The binder covered a surface of a bacterial RloB-like protein made largely of loops. One loop offered proline, leucine and several polar side chains, and around it lay a tyrosine and charged patches of arginine and glutamate. The binder, a 68-residue miniprotein, met this surface with two helices.

Target sequence: MRKENRTYYFSVEGKTELWYLEWLQQRINAEENAKMTVKLDVKVQKNPFDRVKRLTMISKTEITHIFDYESNEEQHVKQFKSVIDNMKKAQNSGKNVKYNLGYSNFTFELWLILHRRDCSQPLNHRNQYLTLLNRAFHENFENLEQVKQEKQFKRILAALDLNDVRSAIQRSKKIMENNRTAGYKLQQYKGYAYYRENPSLSIWEQIERILVECGLQ

Starting binder sequence: MTREELIDKLERVGREAAVAYGQIEKAEAEIAAGEGTQETREDLALAKEVLAFKLKDMARLIEEIEKS

Folding the sequences together gives this model.
Amino acid sequence: MRKENRTYYFSVEGKTELWYLEWLQQRINAEENAKMTVKLDVKVQKNPFDRVKRLTMISKTEITHIFDYESNEEQHVKQFKSVIDNMKKAQNSGKNVKYNLGYSNFTFELWLILHRRDCSQPLNHRNQYLTLLNRAFHENFENLEQVKQEKQFKRILAALDLNDVRSAIQRSKKIMENNRTAGYKLQQYKGYAYYRENPSLSIWEQIERILVECGLQ
Amino acid sequence: MTREELIDKLERVGREAAVAYGQIEKAEAEIAAGEGTQETREDLALAKEVLAFKLKDMARLIEEIEKS
Repeated sequence: MRKENRTYYFSVEGKTELWYLEWLQQRINAEENAKMTVKLDVKVQKNPFDRVKRLTMISKTEITHIFDYESNEEQHVKQFKSVIDNMKKAQNSGKNVKYNLGYSNFTFELWLILHRRDCSQPLNHRNQYLTLLNRAFHENFENLEQVKQEKQFKRILAALDLNDVRSAIQRSKKIMENNRTAGYKLQQYKGYAYYRENPSLSIWEQIERILVECGLQ
Repeated sequence: MTREELIDKLERVGREAAVAYGQIEKAEAEIAAGEGTQETREDLALAKEVLAFKLKDMARLIEEIEKS
């Protein structure tokens, strides 16, 4: 049976997001029962406007920007909003582009941990994320920089499968429901919604969409 | 930071402390019901650590507000 192929576009801030999405593509395309194969077209591009500037496409294109809401400190909030400004600017660039928000508050490692366990606490410090990551993956990393080395990160990915991705999506939905029921105010900025409170994330939304469209959700 | 910004931050940290406290209560209830796992016990210890940090942060913010 010949499968349709569909391309999903991403701009990401770092190599770990790139390697994750490359891994996800491989896992989806290995599924015999998937309705289609996928191409996850990922570029490491911190400025989403620059991603669109370099695209040569004629048809309507959706892109997801994956990045962190790093903290509630004024400088970090301004940086987060500046990225959203560039996403909006890209949509207004004359190219037929829709830019989707794929944030993690306050780190991409939250998404990784959710593949193996709940992580719904309003953590204070990166060392707490490292502790949970080490427990979840049975690792002994001394710092998050070691996690981000290619060999180490790909070893973590090799331990995961699509059931883990489904679990991460469900755990992400629980986090977002907890934030809603806690009465946190959903921030609105230029048509994008996010929570200032950690944990919160929207990375899972486009990943879920991809799985659903492939018949794997 | 302005007095208003400090009060807003205190409110947010206080909400986070309440979340951590609720997670302590949930974990303790699960353990008492015989439903606790190793993960439950690890989460309890983590929630206590988180709460302690949030309470320390709140104390610092209160001191800054008093000086403002």

Each candidate carried one mutation in the binder and was compared with the incumbent, the best design up to that point. The structures and effects on binding were all computed, so they are plausible estimates rather than measurements.

The first candidate, V19L, enlarged a valine in the first helix that rested against the target's P122. It was predicted to diminish binding, and the starting design stayed. Leucine touched the same proline, so the contacts did not explain the loss.

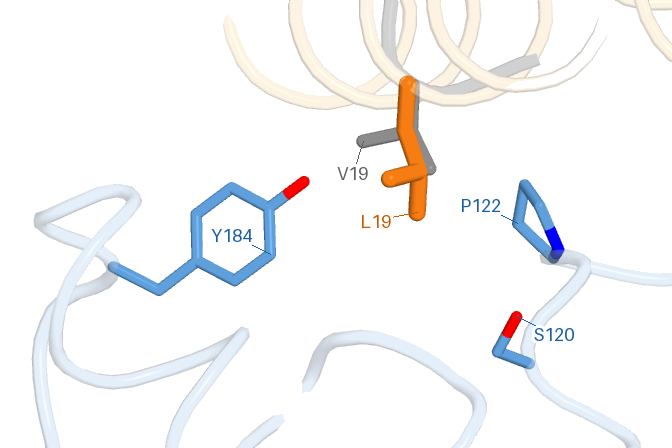
V19L is shown with the old side chain in gray, the new one in orange, and target residues S120, P122 and Y184 in blue. Each close-up shows one of several predicted models, with close polar atoms joined by dashes; only those that persist from model to model count as bonds in the text.

In the second helix, D43I replaced an aspartate that formed a salt bridge with the target's R117 and a backbone hydrogen bond with its Q121. Predicted binding diminished sharply, and the mutation was dropped. The candidate could not be placed on the target with confidence. A branched hydrocarbon cannot pair with arginine's charge, which may account for the loss.

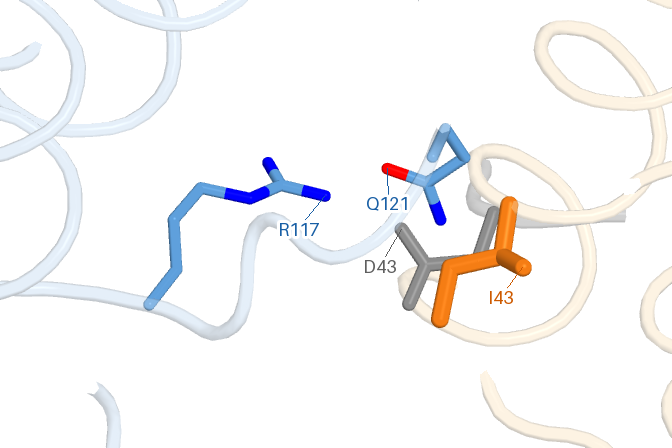
D43I is shown beside target residues R117 and Q121.

Q23N shortened a first-helix glutamine that hydrogen-bonded to the target's S120, including its backbone, and leaned on Q121. This mutation was predicted to boost binding, and the candidate became the incumbent. Asparagine traded the bonds to S120 for one to Q121, while the binder's R15 gained a salt bridge with the target's E197 and came near its R196. The shorter amide probably fitted better against the loop.

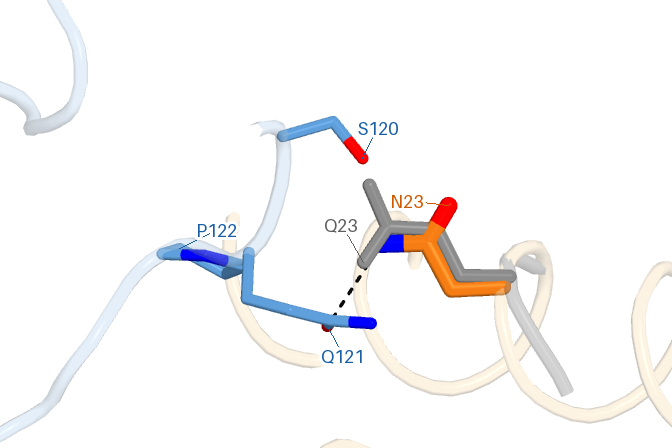
Q23N is shown with target residues S120, Q121 and P122.

N23S trimmed the same position further, removing the amide that lay against the target's Q121 and bonded to it. The change was expected to diminish binding, so asparagine remained. Serine hardly reached Q121, the binder's L46 also lost touch with that residue, and its R15 lost the new salt bridge. Serine was likely too small to fill the space.

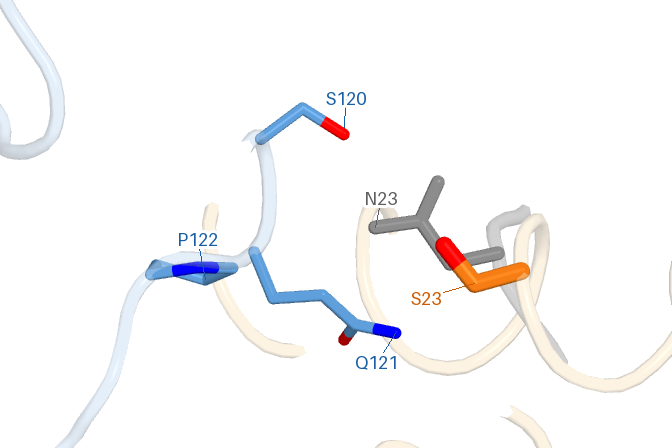
N23S is shown with target residues S120, Q121 and P122.

Next, E16M exchanged a first-helix glutamate that sat against the target's P122 and E197. It boosted predicted binding and was carried forward with Q23N. Methionine kept both neighbors and also reached the target's Y184. A flexible, nonpolar chain plausibly suited the proline and tyrosine rings, and it removed a negative charge from beside E197. The gain came even though the binder's R15 lost its salt bridge and its V19 slipped off the proline.

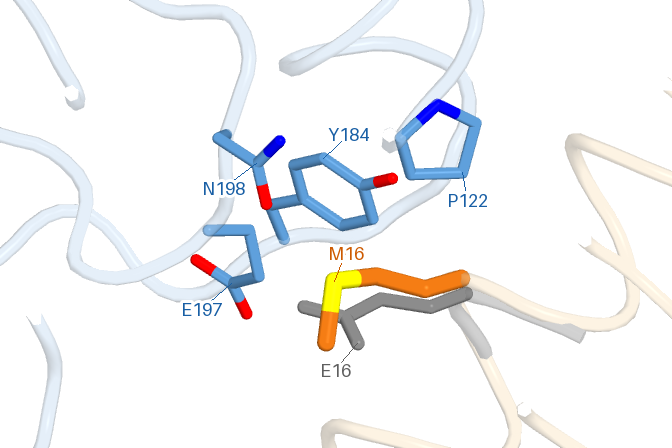
E16M is shown among target residues P122, Y184, E197 and N198.

E49V altered a second-helix glutamate that hydrogen-bonded to the target's Q128. Binding was predicted to stay about the same, and the incumbent was kept. Valine only grazed the target's N124 and Q128. The binder's K54 lost a hydrogen bond to N124 while its R15 regained the salt bridge, changes that may have offset each other.

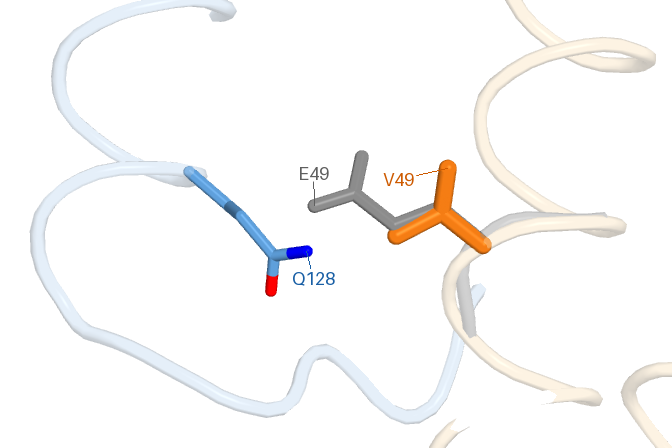
E49V is shown next to target residue Q128.

E39R reversed the charge of a second-helix glutamate that lay against the target's R117 in a salt bridge. The candidate was predicted to diminish binding greatly and was discarded. The new arginine still touched R117, so an attraction had most likely become a repulsion.

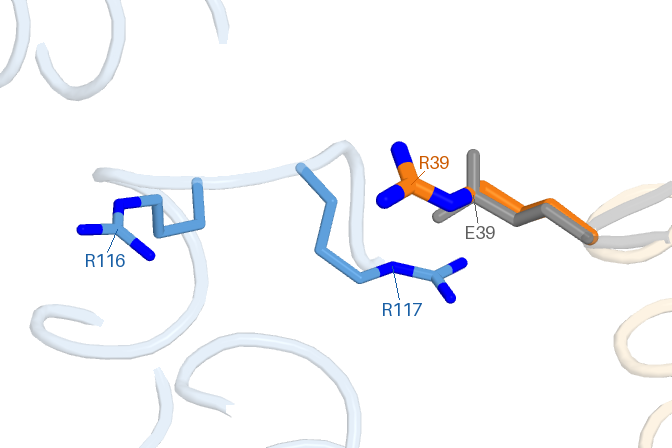
E39R is shown with target residues R116 and R117.

E49K reversed the charge of the glutamate bonded to the target's Q128. Predicted binding hardly moved, and glutamate stayed. Lysine merely brushed the target's N124. Since both valine and lysine were tolerated, the hydrogen bond to Q128 seemed to contribute little.

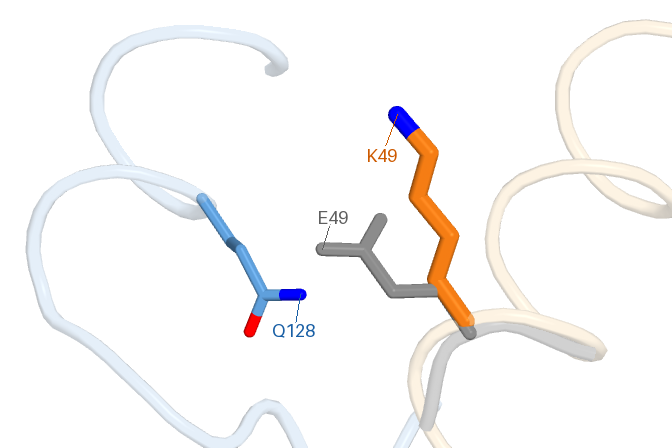
E49K is shown next to target residue Q128.

With E42D, a second-helix glutamate that touched the target's R135 and formed a salt bridge with it became one carbon shorter. No clear change in binding was predicted, so the incumbent stood. Aspartate still touched R135 but lost the salt bridge, suggesting that this particular charge pair was dispensable.

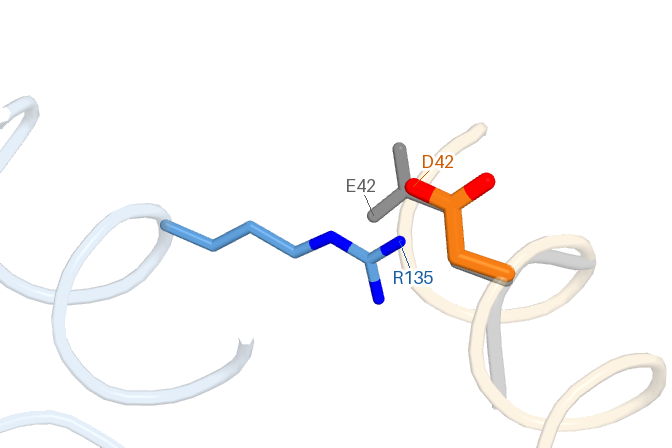
E42D is shown beside target residue R135.

N23T put threonine in place of the asparagine that rested on the target's Q121 and hydrogen-bonded to it. Modelled binding was about level with the incumbent's, and asparagine was retained. Threonine stayed against Q121 without the bond, while the binder's D43 and A47 gained backbone hydrogen bonds to that residue. Taken with glutamine and serine, this suggested that intermediate size mattered more at position 23 than any one hydrogen bond.

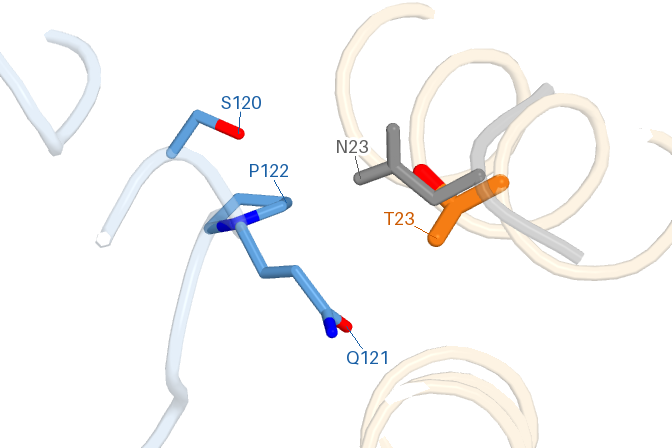
N23T is shown with target residues S120, Q121 and P122.

V50T introduced a hydroxyl where a second-helix valine nestled against the target's P122 and L123. It left predicted binding essentially unchanged and was not adopted. Threonine kept touching P122 and hydrogen-bonded to its backbone but lost L123, and contacts shifted elsewhere along both helices. The polar bond may have roughly repaid the lost nonpolar packing.

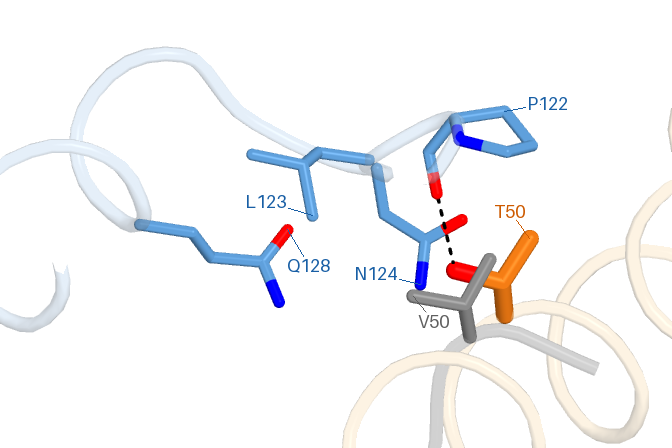
V50T is shown among target residues P122, L123, N124 and Q128.

Back in the first helix, A20E replaced an alanine that only skimmed the target's Q121. Computed binding diminished steeply, and alanine stayed. No reliable arrangement of the complex emerged, so the new contacts were unknown. There may have been too little room beside the loop for a long, charged side chain, as a residue with little contact can still sit in a tight space.

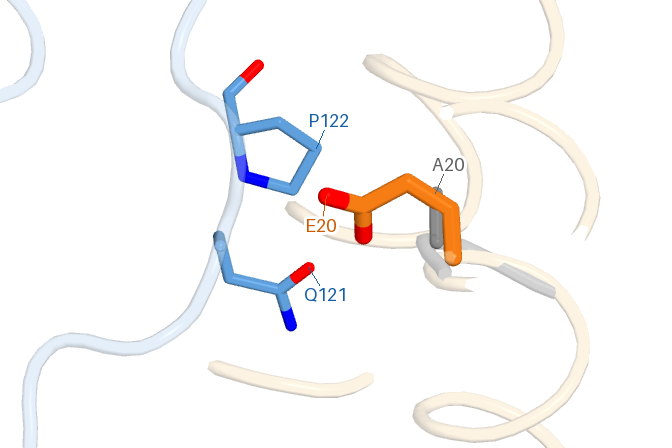
A20E is shown laid onto the incumbent's pose, near target residues Q121 and P122.

R12Q neutralized a first-helix arginine that lay against the target's R196 and E197, close to the positive charge of the former. The prediction was for about the same binding, and the incumbent remained. Glutamine touched both residues too, so removing the like charge was apparently not enough to help.

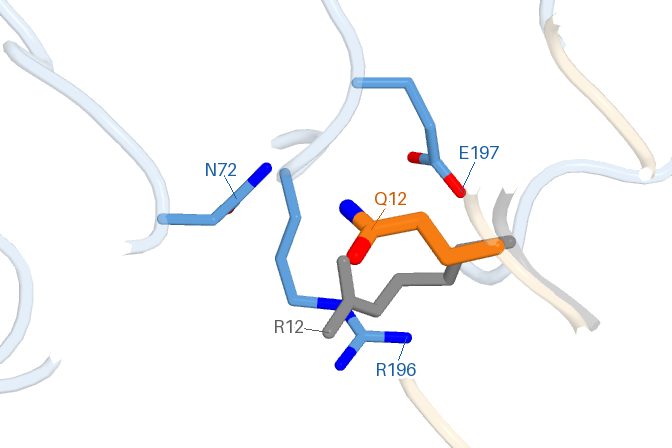
R12Q is shown with target residues N72, R196 and E197.

One helical turn along, R15M replaced an arginine that contacted the target's G183 and Y184 and hydrogen-bonded to the glycine's backbone. It made no appreciable difference to predicted binding and was set aside. Methionine kept both neighbors without the bond, while the binder's V19 lost contact with Y184. A long chain lying along this surface may have been the main requirement.

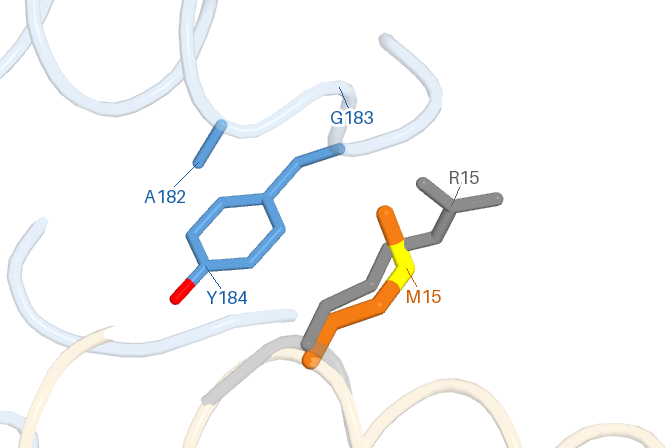
R15M is shown with target residues A182, G183 and Y184.

R12L substituted leucine for the arginine lying against the target's R196 and E197. It was predicted to boost binding, and the candidate became the incumbent. Leucine held both contacts and added the target's N72. Elsewhere, the binder's K9 regained a salt bridge with the target's E73, and the binder's R15 shifted from G183 toward K185 and R196 on the target. Because glutamine had also removed the charge without benefit, leucine's nonpolar shape was the likelier cause.

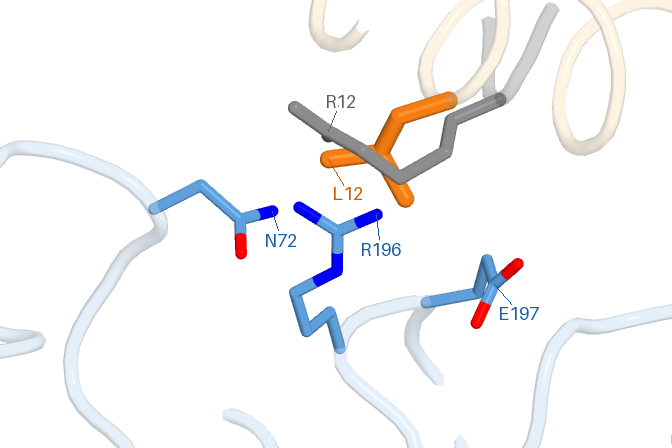
R12L is shown with target residues N72, R196 and E197.

The best design overall combined R12L, E16M and Q23N. Together they were predicted to boost binding greatly over the start, and the interface was modelled with confidence.

Final binder sequence: MTREELIDKLELVGRMAAVAYGNIEKAEAEIAAGEGTQETREDLALAKEVLAFKLKDMARLIEEIEKS

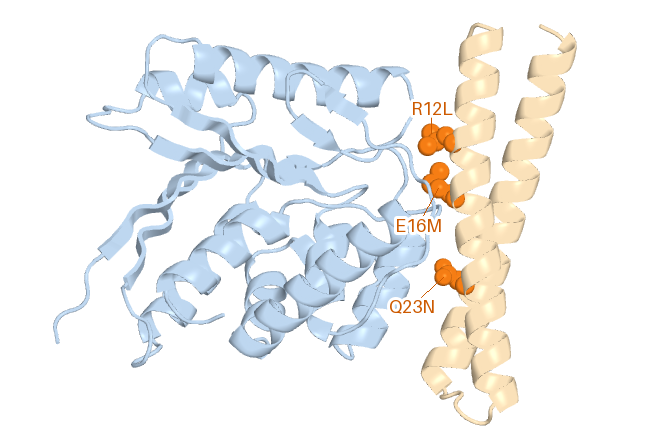
The final complex is shown with the target in pale blue, the binder in pale orange, and the side chains changed by R12L, E16M and Q23N as orange spheres.

On the binder's first helix, the predictions favored nonpolar side chains at positions 12 and 16: leucine against the target's N72, R196 and E197, and methionine against its P122, Y184 and E197. They preferred a medium-sized residue, asparagine or threonine, at position 23 facing the target's Q121. On the second helix, they favored keeping the acidic E39 and D43 opposite the target's R117, and accepted valine or threonine at position 50. The binder's L46, F53 and K54 also lay along the proline-bearing loop but were never varied, while positions 15, 42 and 49 tolerated the substitutions tried. The predictions argued against leucine at binder position 19 and glutamine or serine at 23, and most strongly against glutamate at 20, arginine at 39 and isoleucine at 43.